Scientist: The site on bacterial small ribosomal subunit protein bS20 is largely helical, with lysine and arginine set among tyrosines and aliphatic side chains. How does an antibody Fv accommodate so much positive charge and still cover the greasy parts?

The target sequence is: MPNIQSAKKRMRQNEKRRVHNKSIKSAVKTHVKNFLSLVEKGEAEQAKKELPVVTSQLDKAWQKGLYHKNYVARKKSSLHKKLNNMAAAE

The starting Fv is: VH: EVQLVQSGAEVKKPGSSVKVSCKASGGTDDYFAVSWVRQAPGQGLEWMGAIDLDDGITNYAQKFQGRVTITADESTSTAYMELSSLRSEDTAVYYCARADLDREDLAYWGQGTLVTVSS VL: NFMLTQPHSVSESPGKTVTISCTRSSGSIGSNSVQWYQQRPGSAPTTVIYENSKRPSGVPDRFSGSIDSSSNSASLTISGLKTEDEADYYCQSLGDDALYHIFGGGTKLTVL

This is the structural model for those sequences.
């Protein structure tokens, strides 16, 4: 039988988890934007270095249950395609 | 529940373009892709392409590459598909579709938009 | 990318069981999940099976899905056929790049 103190602790932990999960998703979005900016600017070597960082962030978010496996797979495939298209153009 | 409402039927001349809209209503969701699928009269379903609403990246079926443009406006929750250089064989019902967050299928479909291309 | 091949049509009597096949032309059927859609005349498709064998809420348990690696195919099985099951059925899978949606050619089910 939970008491008032136990319920207050659970509420604080839930809010902390929610804020932390939002920051993980924001980090993924930031890294995706950085990668796409490098692709748009034609910075092939820097884009090659950034892509592993982006895929690592996607994998971390998947491991925490924040994204479905299919979303992560689809996003990785789209990003790799963007990089490969840069390389093919040279 | 998510509902997808598409723009009305259109009649087009060969060589022209068509732009079909797909407005989502009934909630904000975290799923990030809208697909477009067409069906010619008496024929099967044919995937045309998709847009990822999170980053705007589009992917098109090779058959439509160069003729199709898929866009989205997040502020109005509306996706668009534009098909150019229309031919009579482009006569079809055009559907928009979205996946559910926790499923791998196209869980939500618009009602379809008939585009008739006649000479 | 690969093709998914379905019979053009199948028919069976009310109360009986029908199986609709979906054969993958190259690569393994098990590499990507298979979905099944029902489409009645004049309507958009609706999902009856996703992720090989799962049913959405509201789809009766007489609809089942399976895959078979030896024939490199997926199957939709409908038992206890009802006249309302008369529709077109499509299998679908993502391509190996996880981006393309590949549909089978469709199967017209007639319940006689």
């Amino acid at each position: 039988m939970p008491n008032i103190q136990s319920a207050k602790k659970r509420m604080r932990q839930n809010e902390k988890r929610r804020v932390h999960n939002k920051s993980i998703k924001s980090a993924v979005k930031t890294h995706v934007k950085n990668f796409l900016s490098l692709v748009e600017k034609g910075e092939a070597e820097q884009a090659k270095k950034e892509l592993p960082v982006v895929t690592s962030q996607l994998d971390k978010a998947w491991q925490k249950g924040l994204y479905h496996k299919n979303y992560v797979a689809r996003k990785k495939s789209s990003l790799h395609k963007k990089l490969n298209n840069m390389a093919a153009a040279e | 529940e998510v509902q997808l409402v598409q723009s009305g039927a259109e009649v087009k001349k060969p060589g022209s373009s068509v732009k079909v809209s797909c407005k989502a209503s009934g909630g904000t969701d975290d799923y990030f892709a809208v697909s477009w699928v067409r069906q010619a009269p008496g024929q099967g379903l044919e995937w045309m392409g998709a847009i990822d609403l999170d980053d705007g990246i589009t992917n098109y079926a090779q058959k439509f590459q160069g003729r199709v443009t898929i866009t989205a406006d997040e502020s109005t929750s509306t996706a668009y598909m534009e098909l150019s250089s229309l031919r009579s064989e482009d006569t079809a019902v055009y559907y928009c579709a979205r996946a559910d967050l926790d499923r791998e299928d196209l869980a939500y479909w618009g009602q379809g938009t008939l585009v008739t291309v006649s000479s | 990318n690969f093709m998914l091949t379905q019979p053009h049509s199948v028919s069976e009597s009310p109360g009986k069981t029908v199986t609709i096949s979906c054969t993958r032309s190259s690569g393994s059927i098990g590499s990507n999940s298979v979905q099944w859609y029902q489409q009645r005349p004049g309507s958009a498709p609706t999902t009856v099976i996703y992720e090989n064998s799962k049913r959405p809420s509201g789809v009766p348990d007489r609809f089942s899905g399976s895959i078979d690696s030896s024939s490199n195919s997926a199957s939709l099985t409908i038992s206890g056929l009802k006249t309302e099951d008369e529709a077109d059925y499509y299998c679908q899978s993502l391509g190996d790049d996880a981006l393309y949606h590949i549909f089978g050619g469709g199967t017209k089910l007639t319940v006689l």

Colleague: We can compare variants with the best design so far, the baseline. Every structure and outcome here is computed, not measured. Binder residues carry HC or LC for heavy or light chain, and unlabelled residues are the target's. Numbering is sequential along each chain.

At the start, HC D52 and HC D55 form salt bridges with K75, and HC D54 with K29. HC I57 rests against L36, S78 and K82, HC E104 meets H68 and N70, and CDR-L3 lies along A73, R74 and S77.

Scientist: After HC N59P, does the Fv bind more or less avidly?

Colleague: Apparently neither; predicted binding is about unchanged, so the baseline stays. In CDR-H2, HC N59 hydrogen-bonds to S78 and K81, which a proline side chain cannot do. The pose shifts, and CDR-L3 gives up contacts with R74 and S77 while HC F32 and HC D54 reach Y67, perhaps in compensation.

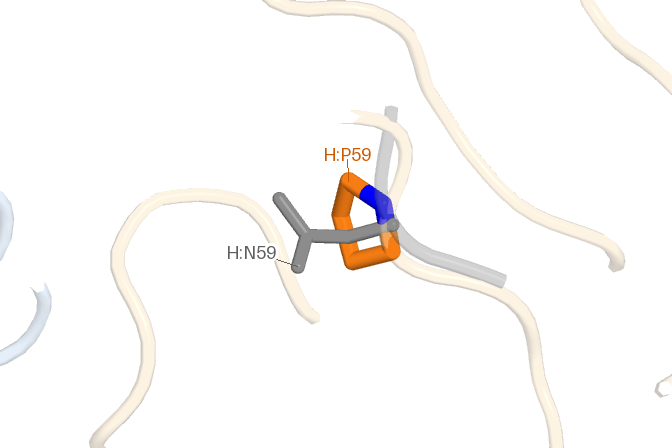
HC N59P, with the old binder laid onto the new pose and no target residue near enough to draw; close-ups show old side chains gray, new ones orange and target residues blue. The close-ups each come from a single predicted structure, whose polar contacts are dashed; the discussion ignores those that don't recur across predictions.

Scientist: How does HC D52Q + HC E104S + LC L99Y affect the bound state?

Colleague: It is predicted to be destabilised. The variant removes the charge that pairs with K75, shortens the side chain that hydrogen-bonds to N70, and enlarges the one lying against R74 and S77. No reliable pose emerges. Losing acids beside a basic surface is a plausible cause, but no single mutation can be blamed.

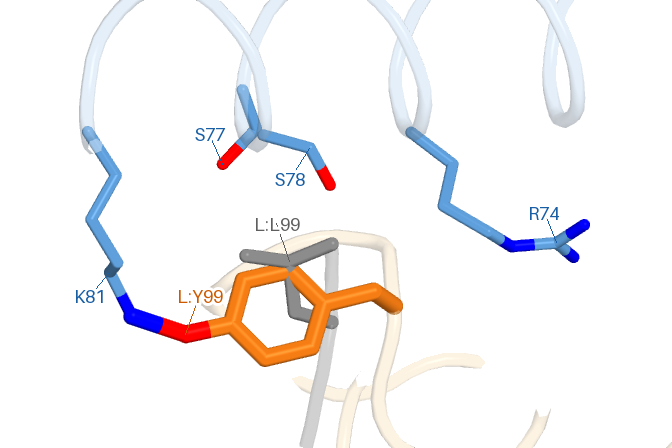
LC L99Y with target R74, S77, S78 and K81.

Scientist: Is it fair to say that HC Y31I + HC D55R + LC D97Y outperforms the baseline?

Colleague: No, it is predicted to underperform by a wide margin. Originally HC Y31 grazes R74, HC D55 pairs with K75, and the LC D97 backbone hydrogen-bonds to S77. The variant cannot be placed with confidence. Arginine near K75 could turn attraction into repulsion, though the other mutations may contribute.

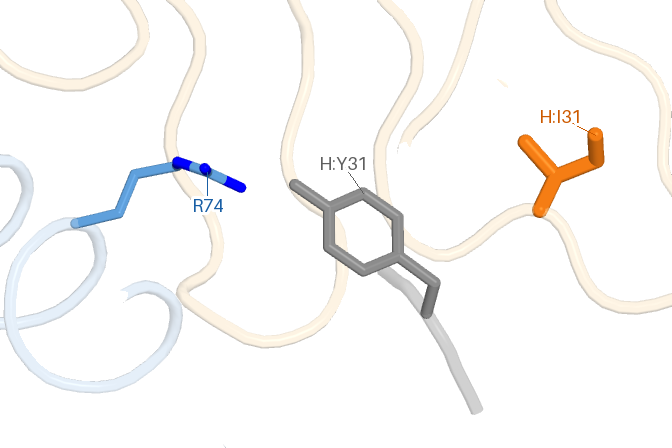
HC Y31I with target R74, the variant laid onto the earlier design's pose.

Scientist: Does LC A98Q strengthen the hold on the target?

Colleague: No, modelled binding stays roughly where it was. This CDR-L3 alanine sits against A73, whereas glutamine only brushes R74. The longer, polar side chain seems to find no useful partner.

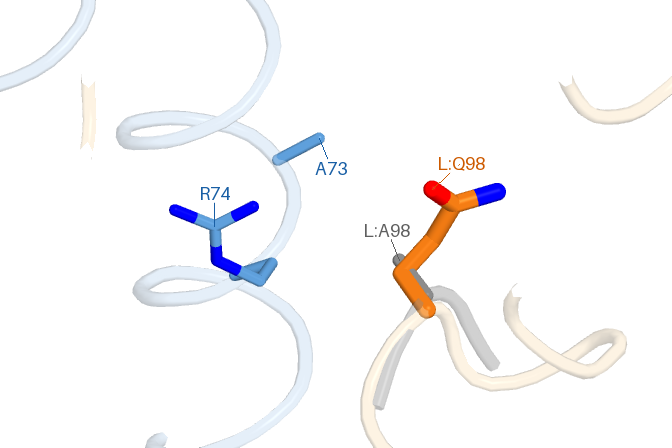
LC A98Q with target A73 and R74.

Scientist: Suppose someone swaps in HC L53T + LC A98G + LC L99Y. Is that an upgrade?

Colleague: More of a wash, by prediction. HC position 53 has no lasting contact either way. LC G98 trades packing against A73 for a backbone hydrogen bond to R74, and LC Y99 keeps R74 but loses S77. As the pose moves, HC D55 gains S78 and K82 while HC I57 leaves L36, so gains and losses may cancel.

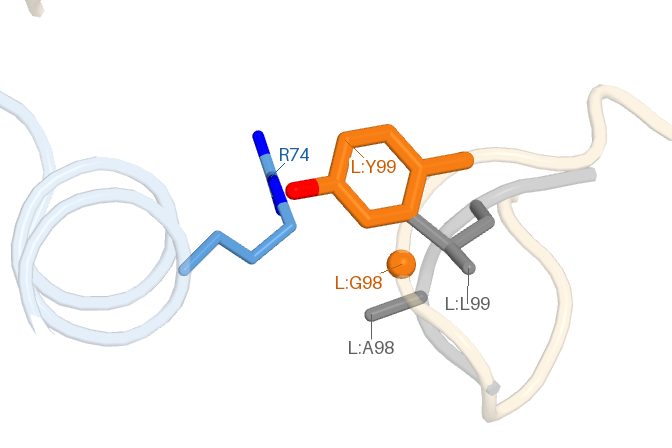
LC A98G + LC L99Y with target R74, the old binder laid onto the new pose.

Scientist: With HC D52N + HC D102N + LC L99S, is binding more or less avid?

Colleague: Neither, the predictions suggest. HC N52 loses the K75 salt bridge, and LC S99 lets go of R74 and S77. In CDR-H3, HC D102 only grazes H68, and its replacement skims G65 through H68. The Fv settles differently, with HC L101 engaging Y67, H68 and Y71, which may offset the losses.

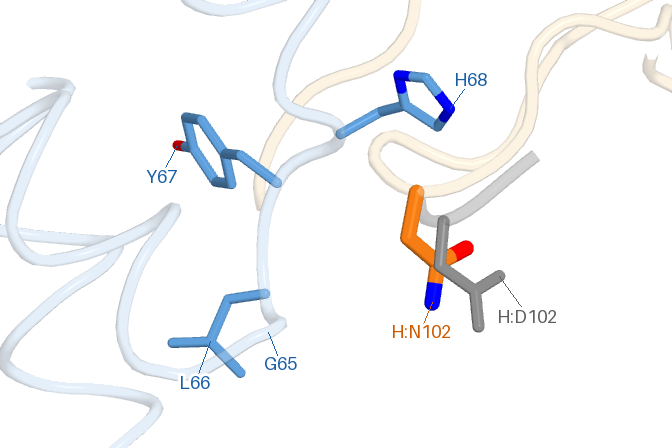
HC D102N with target G65, L66, Y67 and H68, the old binder laid onto the new pose.

Scientist: What does LC A98W do to the bound state?

Colleague: Its computed stability is essentially unaltered, and the starting design remains the baseline. Tryptophan keeps alanine's contact with A73 and spreads onto N70 and R74, while HC L101 meets Y71. Covering more surface does not automatically improve a design.

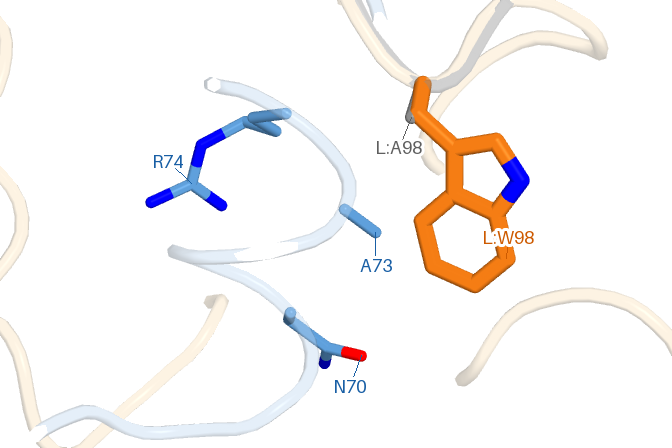
LC A98W with target N70, A73 and R74.

Scientist: Does HC D30L + HC L101G + LC N32F outperform the baseline?

Colleague: Yes, it is predicted to bind better and becomes the baseline. Where HC L101 only brushes H68, glycine makes a backbone-to-backbone hydrogen bond with it. HC D52 also gains a salt bridge to R74. HC L30 gives up aspartate's faint contact with K25, and LC position 32 has no steady partner before or after. Glycine's flexibility may let CDR-H3 approach more closely, but these mutations arrive together, so none earns the credit alone.

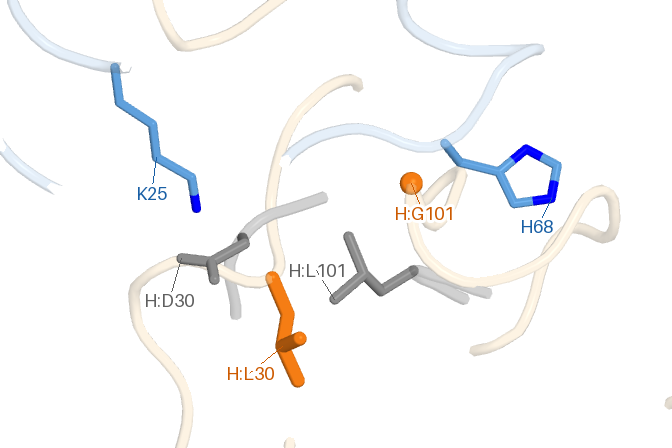
HC D30L + HC L101G with target K25 and H68.

Scientist: Does adding HC D54Y tighten the grip?

Colleague: No, predicted binding gets much weaker. In this baseline, HC D54 hydrogen-bonds to Y71 and forms a salt bridge with K75. Tyrosine removes the charge and adds bulk, and no trustworthy pose results. A compact acid probably suits this part of CDR-H2.

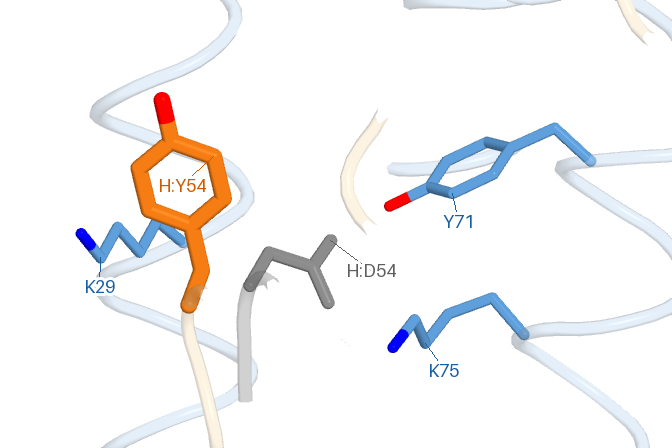
HC D54Y with target K29, Y71 and K75.

Scientist: Would swapping in HC D105T be an upgrade?

Colleague: Yes, a large predicted upgrade, and it is carried forward. Neither side chain at this CDR-H3 position makes steady contact with the target. Elsewhere, HC D102 now lies against H68 and hydrogen-bonds to its backbone, and HC D52 presses against R74. Hydrogen bonds from HC D54 to Y71 and LC E51 to H68 disappear, as does HC D55's contact with L36. The effect looks indirect, perhaps through loop shape, and the contacts do not fully explain its size.

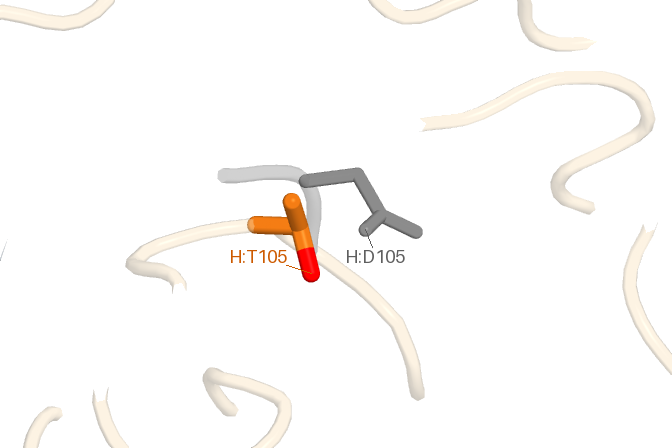
HC D105T, with no target residue near enough to draw.

Scientist: After LC G95S, does the Fv bind more or less avidly?

Colleague: More avidly in the model, so this mutation joins the baseline. Like the glycine, serine has no persistent target contact. However, LC F32 gains N70 and HC D55 regains L36, while LC L99 leaves R74. Serine restricts the backbone more than glycine does and might steady CDR-L3.

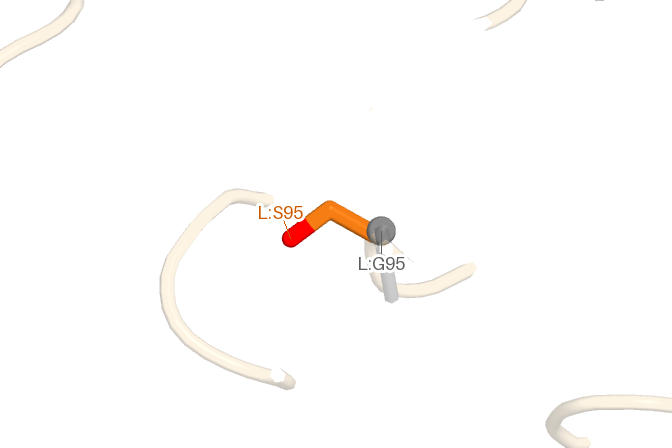
LC G95S, with no target residue near enough to draw.

Scientist: How would you characterise the impact of HC E104G on the bound state?

Colleague: The modelled complex is destabilised. By now HC E104 in CDR-H3 lies across N70, Y71 and R74 and forms a salt bridge with R74. Glycine scarcely reaches N70, and HC D52 loses its packing against R74. New contacts elsewhere, including HC D54 with Y71, apparently cannot replace glutamate's reach and charge.

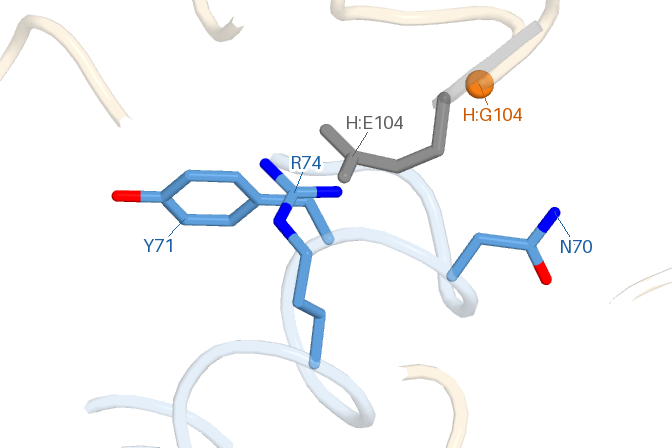
HC E104G with target N70, Y71 and R74.

Scientist: Would you say LC A98S outperforms the baseline?

Colleague: No, its predicted binding falls far short. Alanine here touches both A73 and R74, while serine keeps only A73. HC D55 also loses L36, and LC F32 loses N70. A hydroxyl may be costly in this snug spot. Yet polar glutamine is tolerated in the starting design, so the sensitivity may belong to this baseline, and these modest contact changes leave the size of the drop unexplained.

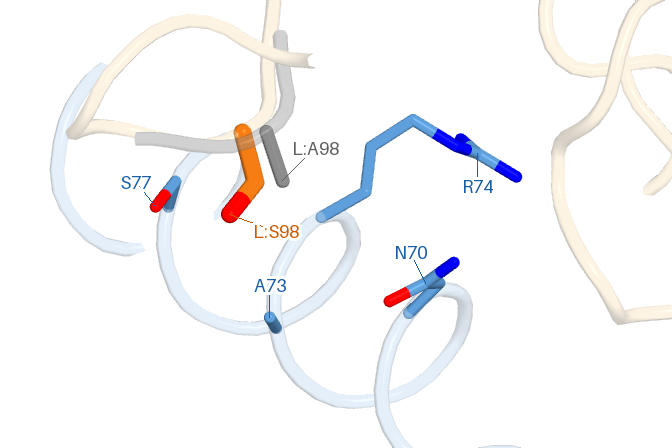
LC A98S with target N70, A73, R74 and S77.

Scientist: Does HC E104V strengthen binding?

Colleague: No, it is expected to be much weaker. Valine retains N70 but loses Y71 and R74, salt bridge included, and the HC R103 backbone no longer hydrogen-bonds to N70. Together with the glycine variant, this suggests that the long acidic side chain matters. Valine's branching may also disturb the loop.

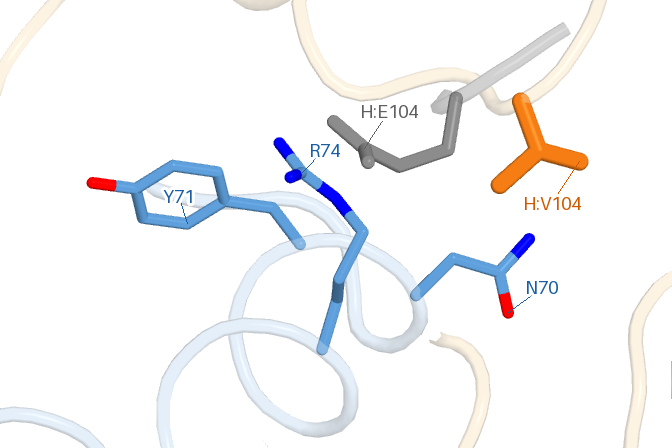
HC E104V with target N70, Y71 and R74.

Scientist: Suppose HC I57Y goes in. Is that an upgrade?

Colleague: No, a predicted downgrade. Isoleucine in CDR-H2 nestles against L36, S78 and K82, and tyrosine keeps the last two but loses L36. LC E51 gains H68 and LC L99 gains K81, without rescuing the variant. A branched aliphatic side chain probably fits beside that leucine better than a flat ring.

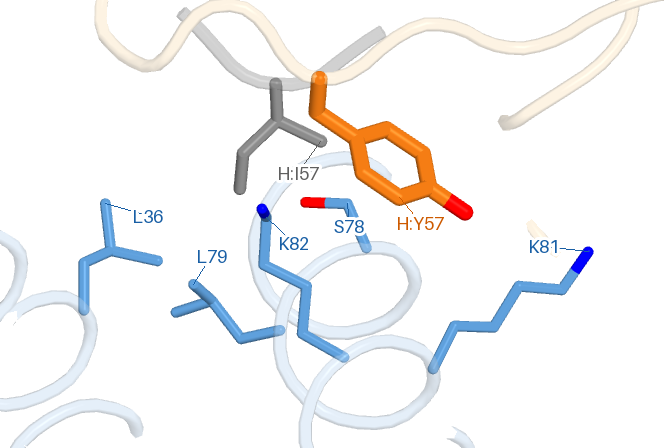
HC I57Y with target L36, S78, L79, K81 and K82.

Scientist: Does HC D102Y make binding more or less avid?

Colleague: Apparently neither; computed binding is similar, and the baseline stays. Both residues lie against Y67, H68 and Y71. The hydrogen bond to the H68 backbone gives way to a backbone-to-backbone bond with Y71, while LC E51 gains H68 and HC D55 loses L36. Charge seems dispensable at this position.

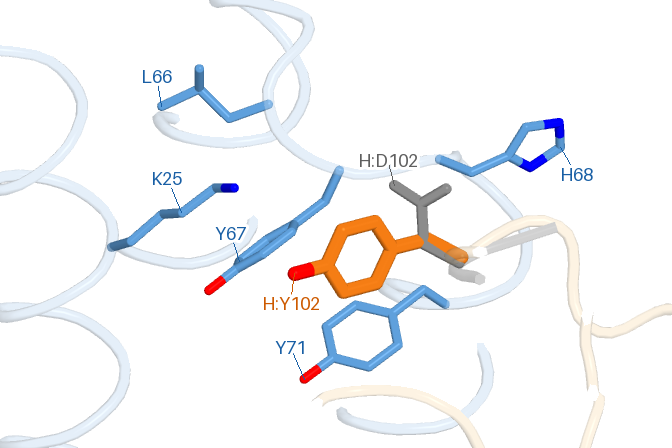
HC D102Y with target K25, L66, Y67, H68 and Y71.

Scientist: Which design comes out best overall?

Colleague: The one carrying HC D30L + HC L101G + HC D105T + LC N32F + LC G95S. It is predicted to bind far better than the start, with a confidently modelled interface.

Its sequence is: VH: EVQLVQSGAEVKKPGSSVKVSCKASGGTDLYFAVSWVRQAPGQGLEWMGAIDLDDGITNYAQKFQGRVTITADESTSTAYMELSSLRSEDTAVYYCARADGDRETLAYWGQGTLVTVSS VL: NFMLTQPHSVSESPGKTVTISCTRSSGSIGSFSVQWYQQRPGSAPTTVIYENSKRPSGVPDRFSGSIDSSSNSASLTISGLKTEDEADYYCQSLSDDALYHIFGGGTKLTVL

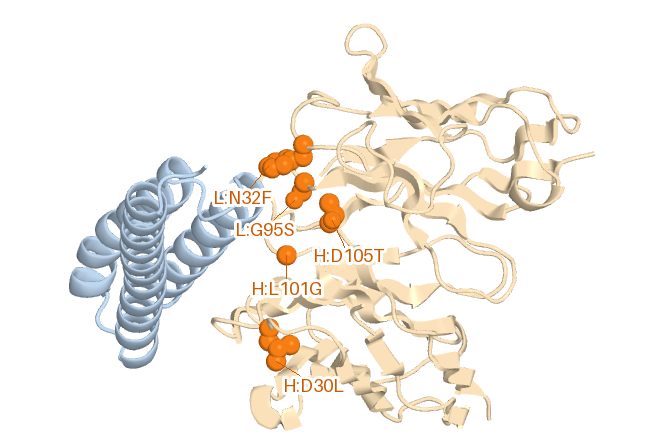
The whole final complex, with the target pale blue, the binder pale orange and side chains that differ from the start as orange spheres.

Scientist: So what does this target want from a binder?

Colleague: The predictions favor acids facing R74 and K75, supplied by HC D52, HC D55 and the longer HC E104, with aspartate also kept at HC position 54. They favor aliphatic HC I57 against L36 and, in the best design, alanine at LC position 98 against A73 and R74. HC position 102 covers Y67, H68 and Y71 with either aspartate or tyrosine. Around these, LC F32 meets N70 and A73, the LC D97 backbone hydrogen-bonds to S77, and HC N59 and LC Y100 hydrogen-bond to K81.

They also favor HC T105 and LC S95, which seem to help without steadily touching the target. They disfavor tyrosine at HC positions 54 and 57, a short neutral replacement for HC E104, and serine at LC position 98. Reversing the charge beside K75 also looks risky, though that evidence comes only from a combined variant.